Client: The target is a 4-fold beta flower domain-containing protein from Candidatus Competibacteraceae.

Its sequence: MTLGGFGVAGDEQNGSACIPVFKWTGAYAGFFQSDSLYDRFGRYLGWREADGRVWKHDGSLLGRVMAEHYLARDQRALPERRTPQVPPVPASPPLPSPPRPHPIPWMGCRDPLEDLLRMPALGELIGRWHSPSESLTFSEAGDFQWAAADATGMASGRWELRGQELWLHWEGVEEPERRYWIIEFTGDSLLLRWLREAGRSLPFRLQREHLPSPLPPDVADESQTA

The starting nanobody: DVQLVESGGGLVQPGGSLRLSCVASGFTLSDSWTGWVRQAPGKGLEWVSYISNEGFIDYADSVEGRFAISRDNAKNTLYLQMNRLKPEDTAVYYCAKEYGNPPLNPYGDKIIAGQGTQVTVSS

Predicted starting complex, target first:
Amino acid sequence: MTLGGFGVAGDEQNGSACIPVFKWTGAYAGFFQSDSLYDRFGRYLGWREADGRVWKHDGSLLGRVMAEHYLARDQRALPERRTPQVPPVPASPPLPSPPRPHPIPWMGCRDPLEDLLRMPALGELIGRWHSPSESLTFSEAGDFQWAAADATGMASGRWELRGQELWLHWEGVEEPERRYWIIEFTGDSLLLRWLREAGRSLPFRLQREHLPSPLPPDVADESQTA
Amino acid sequence: DVQLVESGGGLVQPGGSLRLSCVASGFTLSDSWTGWVRQAPGKGLEWVSYISNEGFIDYADSVEGRFAISRDNAKNTLYLQMNRLKPEDTAVYYCAKEYGNPPLNPYGDKIIAGQGTQVTVSS
């Protein structure tokens, strides 16, 4: 079952209340609801533990709660792991909180929300993306091609980037209109979740294919290179 | 060939616990989406829990909070810890493997399952 839309705004109460979280710029970034961390649109980001440490959905350390409303990641902290948690479908977010004055930066730390909440620009999706089982190529013209890594199938269609959603309009397949929530984008890595009304939906990751240095276009004529 | 061999089923009283195991061969668990499906007497297949190749886990609403899926990649073995069992959990439990990334795969869901292990919850 897919959950969508916005719900009733929370207040400062514990069980139904939301605690706002801000970037170090003072901008509202999201909220805690109980021990779960969400962005301002209700996308699940991760969870906190009783000691104040906050973990990304993939089980990696995001940082630590500081001054109740901020996160800080110690840049020298060793990698730690937790069992990955499945991000739920988007929650109903509360009304956005107004911006706050900037905090004094925490020495030796960075604001982990600046990288985590990055969204791709349209041009940043263009190119070839892959997983162990498939590739997905987005063209500037608005087409995409999908291919199974084992060559058992190919499909294509049209793509759009609409805010935090990647829309694929598949040709000749079941459920041809598919919306994917962009959970995470780092430039070379794209974590998506199919926003499906019924059926299974787990996050999946695509990595940007690092193309070998191609021959210049005039080399394709073969008369130029040699 | 891909094979999945389930074990660990049995008879248990309501409120009891069981741990199911699934030994996989012919593929690497961490490269695939795998999980547990079950079939109660006279019913169709119902998914119970899934773990993606990335390690993300999901549960059916009816078992969330009571069941825990895990895997041991060194032993290529998938587990299902079942706690606070209820009579409604009585079923044959199958370990299942999916093709590719089902949310992106345009050709629908395809699964490979083992022979199953019986779980019976009764007083």

Consultant: Every structure and binding outcome we discuss is a computed prediction, not a measurement.

Client: What happens when the binder's isoleucine 57 goes to threonine?

Consultant: The predicted effect is neutral, so the starting design remains the parent, the best design so far. Ile57 only grazes the target's Val86 and Leu202, while threonine rests against its Pro84. Binder Asn101 also loses a hydrogen bond to target Ser131, with little net consequence.

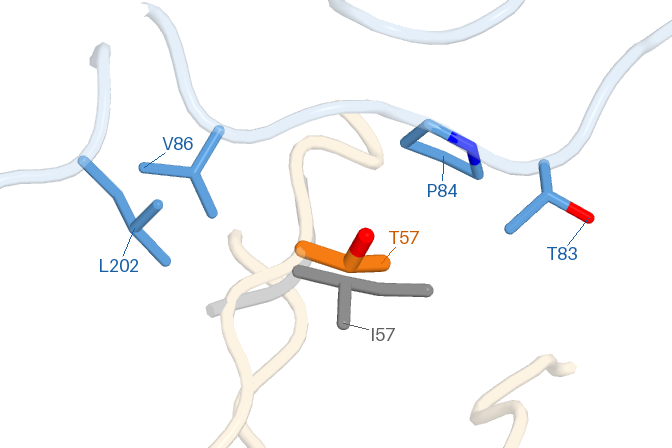
Isoleucine 57 to threonine near target Pro84, Val86 and Leu202, with the old side chain gray, the new one orange and target residues blue. In every panel, a dashed line is a polar contact in that particular model; the text counts only contacts that most of the models share.

Client: And leucine 104 to tryptophan?

Consultant: That has a strongly negative predicted effect. Leu104 nestles among the target's Glu134, Leu136, Tyr180, Phe204 and Leu206, a mostly hydrophobic patch. The candidate cannot be placed reliably on the target, so I can only infer that the indole is too bulky.

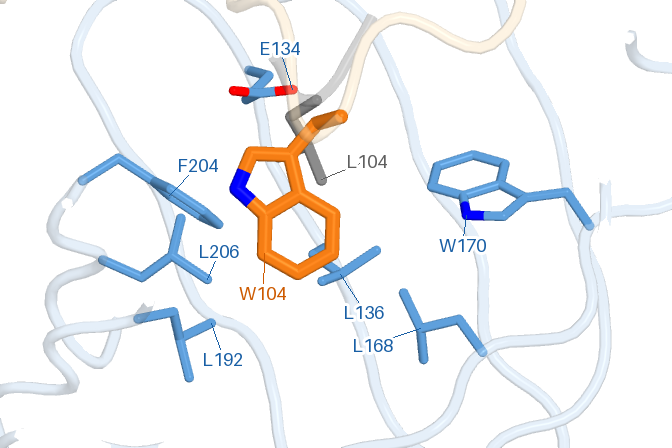
Leucine 104 to tryptophan among target Leu136, Trp170, Phe204 and Leu206.

Client: What about serine 52 to leucine together with leucine 104 to isoleucine?

Consultant: The prediction is strongly negative. Binder Ser52 lies at the edge of target Leu202 and Pro203, and the candidate has no dependable pose. Leucine might crowd that spot, or isoleucine's branch near the backbone might fit poorly where Leu104 sat. The two edits cannot be separated.

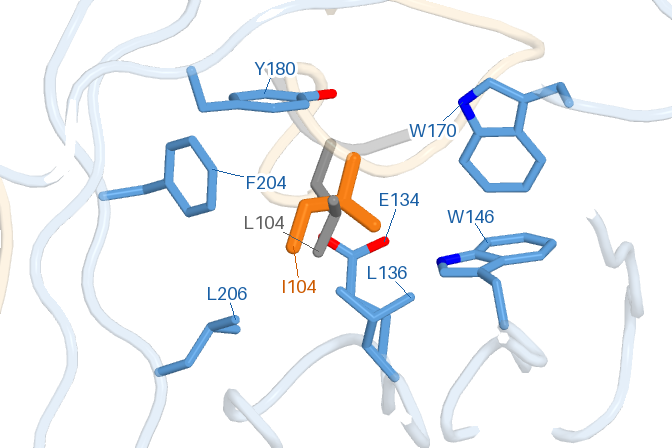
Leucine 104 to isoleucine with target Leu136, Trp146, Tyr180 and Phe204.

Client: How does glycine 55 to aspartate fare?

Consultant: It comes out neutral in the prediction, and the parent stays. Either residue only brushes target Pro84. Elsewhere, binder Asp31 meets target Pro132, and a backbone hydrogen bond to target Arg178 passes from binder Pro103 to Asn105. Position 55 seems peripheral enough to tolerate a charge.

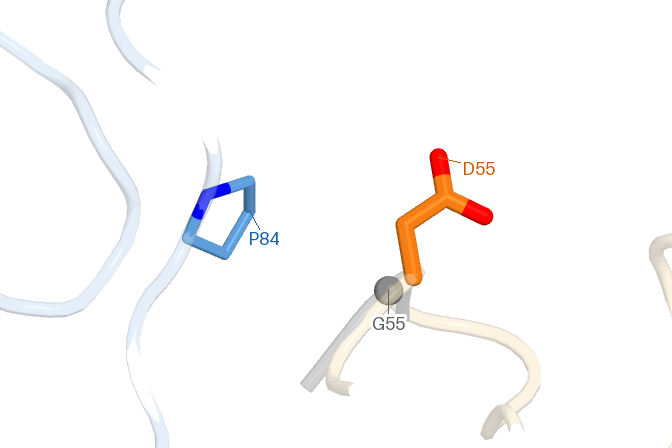
Glycine 55 to aspartate beside target Pro84.

Client: Suppose leucine 104 to isoleucine comes with tyrosine 107 to phenylalanine?

Consultant: The predicted effect is negative. In the parent, Tyr107 lies against target Trp146 and Gly153 and hydrogen-bonds to the backbone of target Met154. Phenylalanine lacks the hydroxyl for that bond, but isoleucine may also disturb the packing at 104. With two edits and no trustworthy pose, the cause stays open.

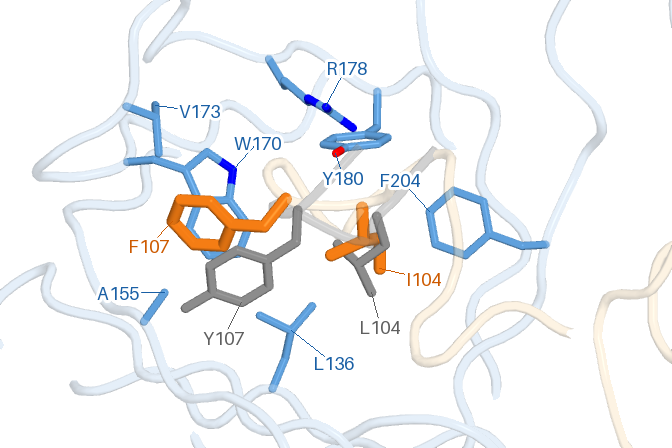
Leucine 104 to isoleucine and tyrosine 107 to phenylalanine near target Leu136, Ala155, Trp170 and Phe204.

Client: What does proline 106 to phenylalanine do?

Consultant: Its predicted effect is strongly negative. Pro106 fits against the target's Trp146, Ala155, Trp170 and Val173, whereas the candidate finds no convincing placement. Proline's compact ring probably both suits this surface and holds the binder loop in shape.

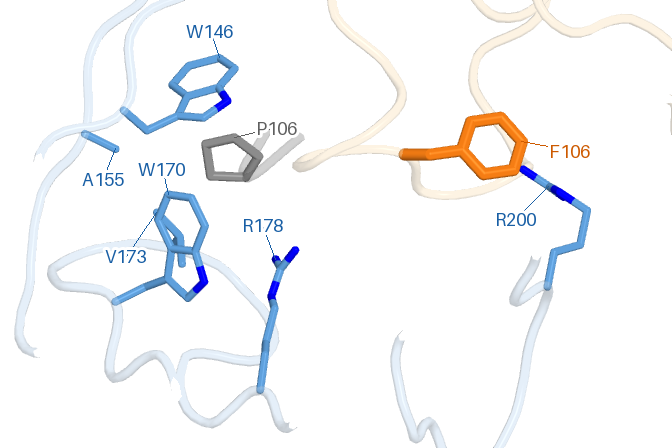
Proline 106 to phenylalanine, laid onto the parent's pose, with target Trp146, Ala155, Trp170 and Val173.

Client: And aspartate 58 to histidine plus proline 103 to leucine?

Consultant: The predicted effect is positive, and this candidate becomes the parent. Pro103 touched target Trp194 and Phe204. Leucine keeps both and reaches Arg200, Ser201 and Leu202 in a target loop, retaining the backbone hydrogen bond to target Tyr180 but not the one to Arg178. His58 has less contact with target Leu202 than aspartate had. The wider reach at 103 is a plausible cause, though neither edit appears alone.

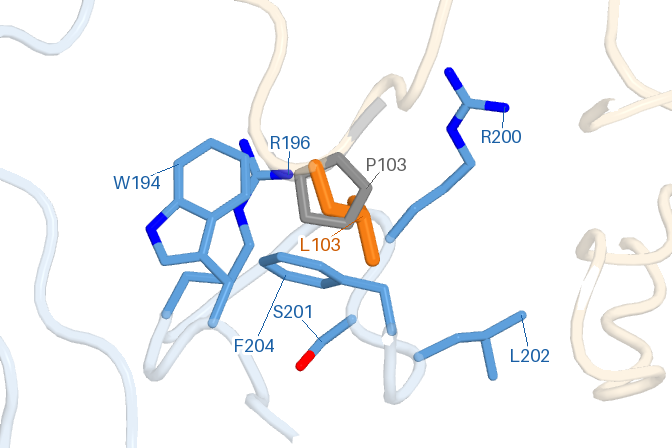
Proline 103 to leucine against target Trp194, Arg200, Ser201, Leu202 and Phe204.

Client: On that parent, what about asparagine 101 to glutamine?

Consultant: A strongly negative effect is predicted. Asn101 sits against target Glu134 and Phe204. Glutamine keeps Glu134 but leaves Phe204 for the target's Ser133, Trp146 and Ala148, and the binder shifts. Both side chains are amides, so the extra length is the likely problem.

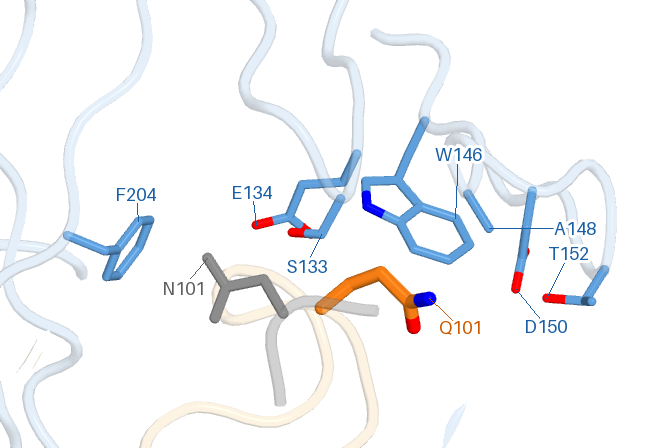
Asparagine 101 to glutamine with target Ser133, Glu134, Trp146, Ala148 and Phe204.

Client: How about proline 106 to serine?

Consultant: That is strongly negative in the prediction. The parent's proline contacts target Trp146, Trp170 and Val173, and no reliable pose emerges with serine. A small polar residue and a large aromatic one both fare badly, which suggests that proline's own shape and rigidity matter.

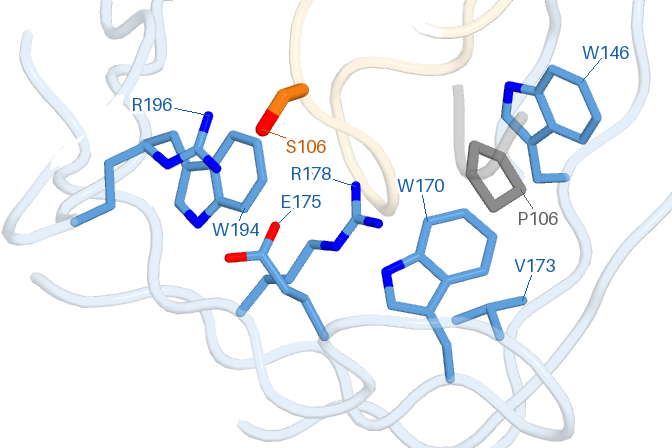
Proline 106 to serine, laid onto the parent's pose, near target Trp146, Trp170 and Val173.

Client: What comes of tyrosine 50 to glutamate?

Consultant: Here the predicted effect is positive, and Glu50 is carried into the new parent. Tyrosine leaned on target Arg200 and Leu202. Glutamate keeps the Leu202 contact and forms a salt bridge with Arg200, while binder Trp33 gains contact with target Phe204. Pairing the arginine's positive charge probably serves better than laying a ring against it.

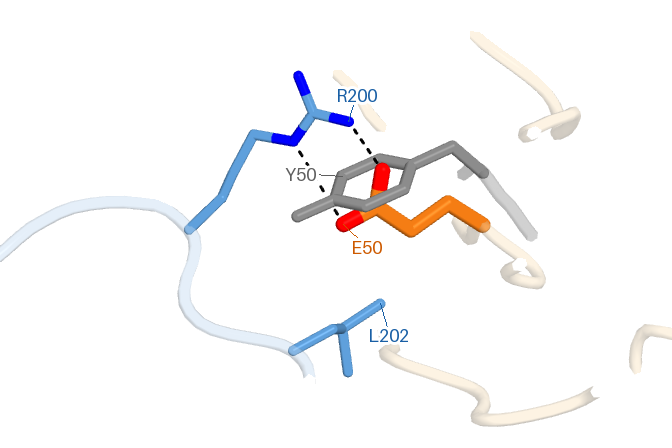
Tyrosine 50 to glutamate beside target Arg200 and Leu202.

Client: And phenylalanine 56 to isoleucine?

Consultant: The prediction is negative. The parent's ring touches the target's Asp58, Pro84, Gln85, Leu191 and Pro203, while isoleucine makes no lasting contact. The binder moves, and its Trp33 leaves target Leu202 and Phe204. A smaller hydrophobic side chain apparently cannot span the same space.

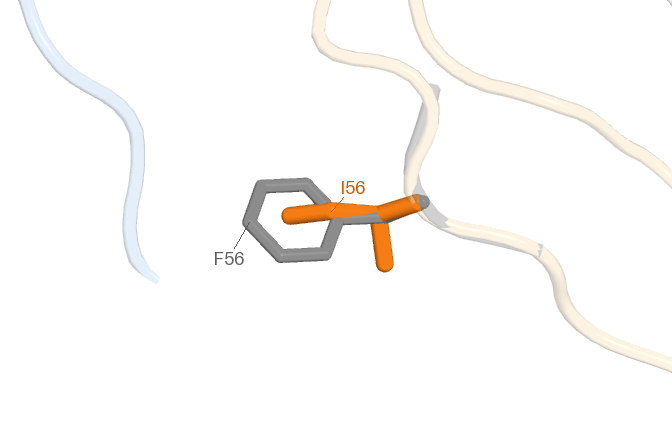
Phenylalanine 56 to isoleucine, with the parent laid onto the new pose and no target residue close enough to draw.

Client: What about tyrosine 99 to valine?

Consultant: This edit has a negative predicted effect. Tyr99 has no consistent target contact in the parent, and valine does touch target Trp146 and Thr152. However, the pose changes, pulling binder Trp33 off target Leu202 and Phe204, and binder Trp47 off target Arg200. Those losses may outweigh the local gain.

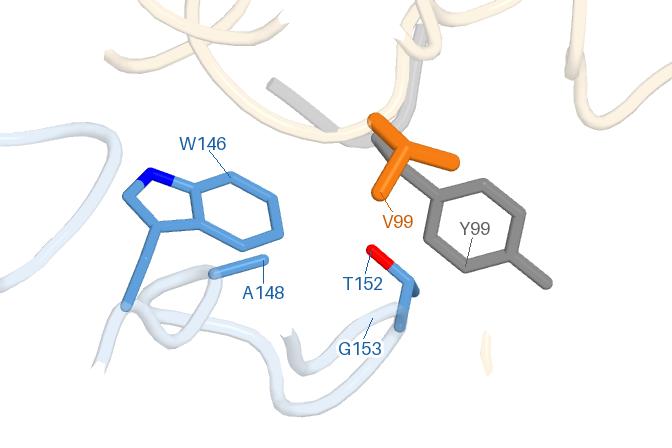
Tyrosine 99 to valine near target Trp146 and Thr152, with the parent laid onto the new pose.

Client: How does phenylalanine 56 to serine compare with the parent?

Consultant: Its predicted effect is negative. Serine holds none of the ring's contacts, and the binder shifts, separating its Glu50 from target Leu202. Binder Lys97 gains a salt bridge to target Asp150, as in the previous two candidates, but that evidently does not compensate.

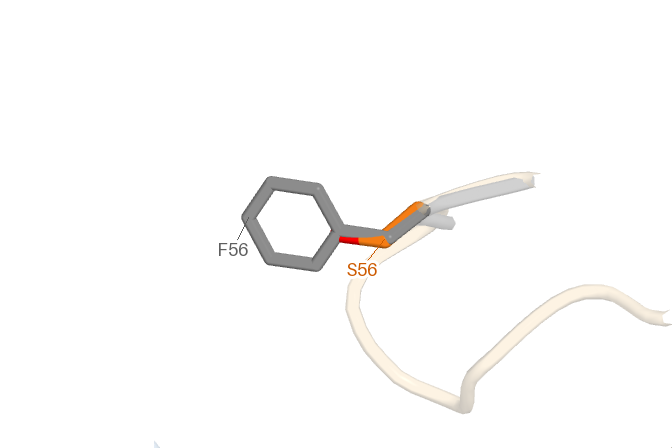
Phenylalanine 56 to serine, with the parent laid onto the new pose and no target residue within drawing range.

Client: And glutamate 50 to aspartate?

Consultant: The effect is predicted to be negative. Aspartate still forms the salt bridge with target Arg200, but no longer touches target Leu202. Charge alone seems insufficient, and glutamate's extra carbon may allow a more comfortable geometry.

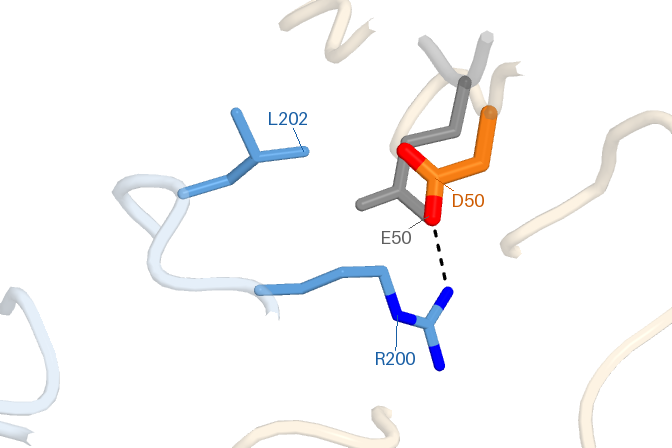
Glutamate 50 to aspartate beside target Arg200 and Leu202.

Client: What happens with leucine 103 to aspartate?

Consultant: A positive effect is predicted, making this candidate the parent. Aspartate gives up target Trp194 and Arg200, but stays against the target's Ser201, Leu202 and Phe204 and keeps the backbone hydrogen bond to Tyr180. It adds a hydrogen bond to the backbone of target Leu202, and binder His58 now meets Arg200. That well-placed polar bond may outweigh the lost packing, which includes that of binder Trp33 and Glu50 against Leu202.

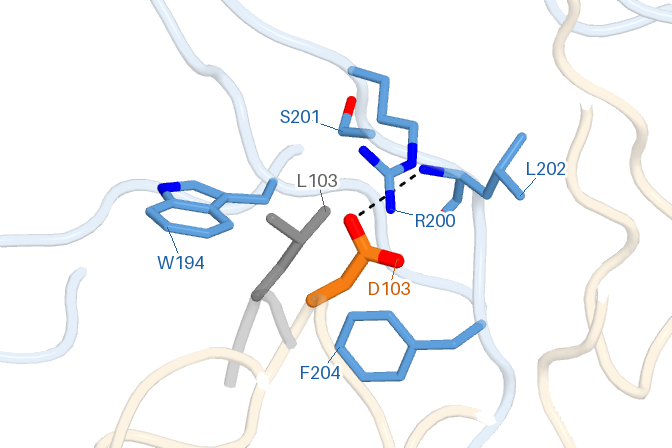
Leucine 103 to aspartate with target Trp194, Ser201, Leu202 and Phe204.

Client: What about glutamate 50 to tyrosine along with phenylalanine 56 to leucine?

Consultant: Together they have a strongly negative predicted effect. Tyr50 loses the salt bridge to target Arg200 and finds no stable partner, while Leu56 keeps target Leu202 but loses Pro203. The salt bridge from binder Glu54 to target Arg205 also disappears. Earlier candidates suggest both edits could contribute.

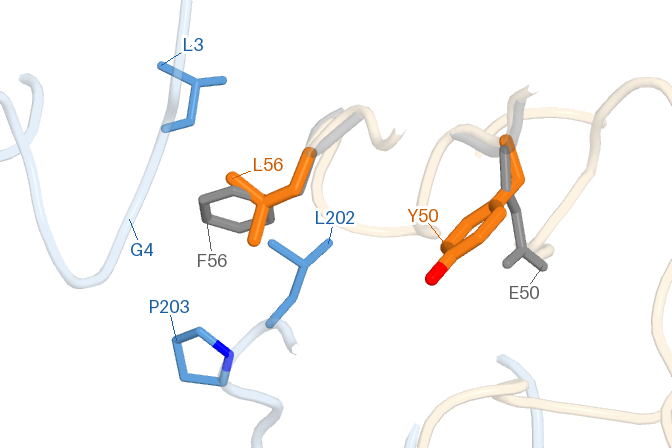
Phenylalanine 56 to leucine and glutamate 50 to tyrosine, with target Leu202 and Pro203 and the parent laid onto the new pose.

Client: And phenylalanine 56 to isoleucine with asparagine 101 to leucine?

Consultant: The predicted effect is strongly negative. In the parent, Phe56 rests on target Leu202 and Pro203, and Asn101 hydrogen-bonds to target Glu134, which a leucine side chain cannot do. Ile56 was already unfavorable alone and Leu101 may add to that, but the candidate's placement is too uncertain to show how.

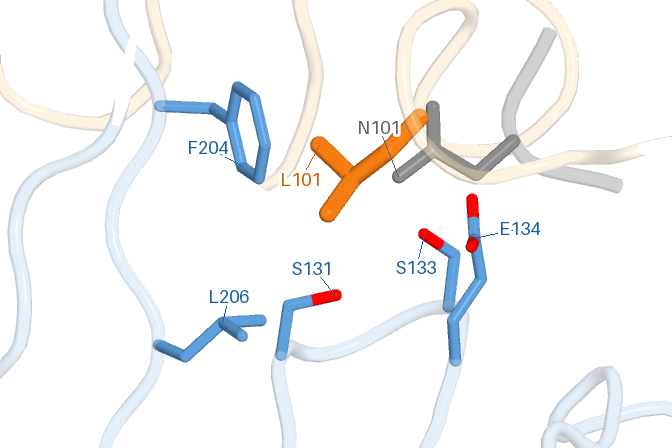
Asparagine 101 to leucine near target Ser131, Glu134 and Phe204.

Client: Which design is best overall?

Consultant: The one with tyrosine 50 to glutamate, aspartate 58 to histidine and proline 103 to aspartate, reached by way of leucine. Its predicted binding is far better than the starting design's, with moderate confidence in the modelled interface.

Its sequence: DVQLVESGGGLVQPGGSLRLSCVASGFTLSDSWTGWVRQAPGKGLEWVSEISNEGFIHYADSVEGRFAISRDNAKNTLYLQMNRLKPEDTAVYYCAKEYGNPDLNPYGDKIIAGQGTQVTVSS

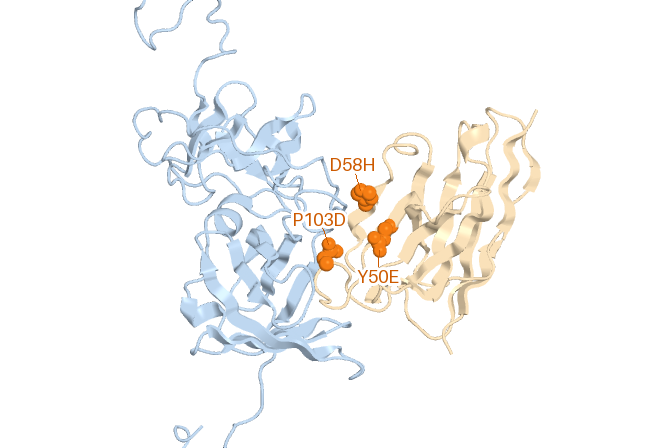
The whole final complex, with the target pale blue, the binder pale orange and side chains that differ from the start as orange spheres.

Client: So what does this target want from a binder?

Consultant: The predictions favor a binder loop that closely fits the target's hydrophobic strands. That means leucine at 104 against target Leu136 and Phe204, and proline at 106 against target Trp146, Trp170 and Val173. Binder Asn101 supplies a short amide for target Glu134. Binder Tyr107 bonds to the backbone of target Met154, though its contribution is never isolated.

Around the target loop from Arg200 to Pro203, they favor glutamate at binder position 50, joining binder Glu98 in pairing with Arg200. They also favor aspartate at 103 to bond with that loop's backbone, and phenylalanine at 56 to cover target Leu202 and Pro203. The separate value of binder His58 is unknown.

The predictions argue against a bulky ring at 104, replacing Pro106, lengthening Asn101, shortening Glu50, and shrinking Phe56 or Tyr99. Binder positions 55 and 57 each tolerate the one edit made there. Be wary of new contacts that come with a displaced binder, since every candidate with such a shift is predicted to fare worse than its parent.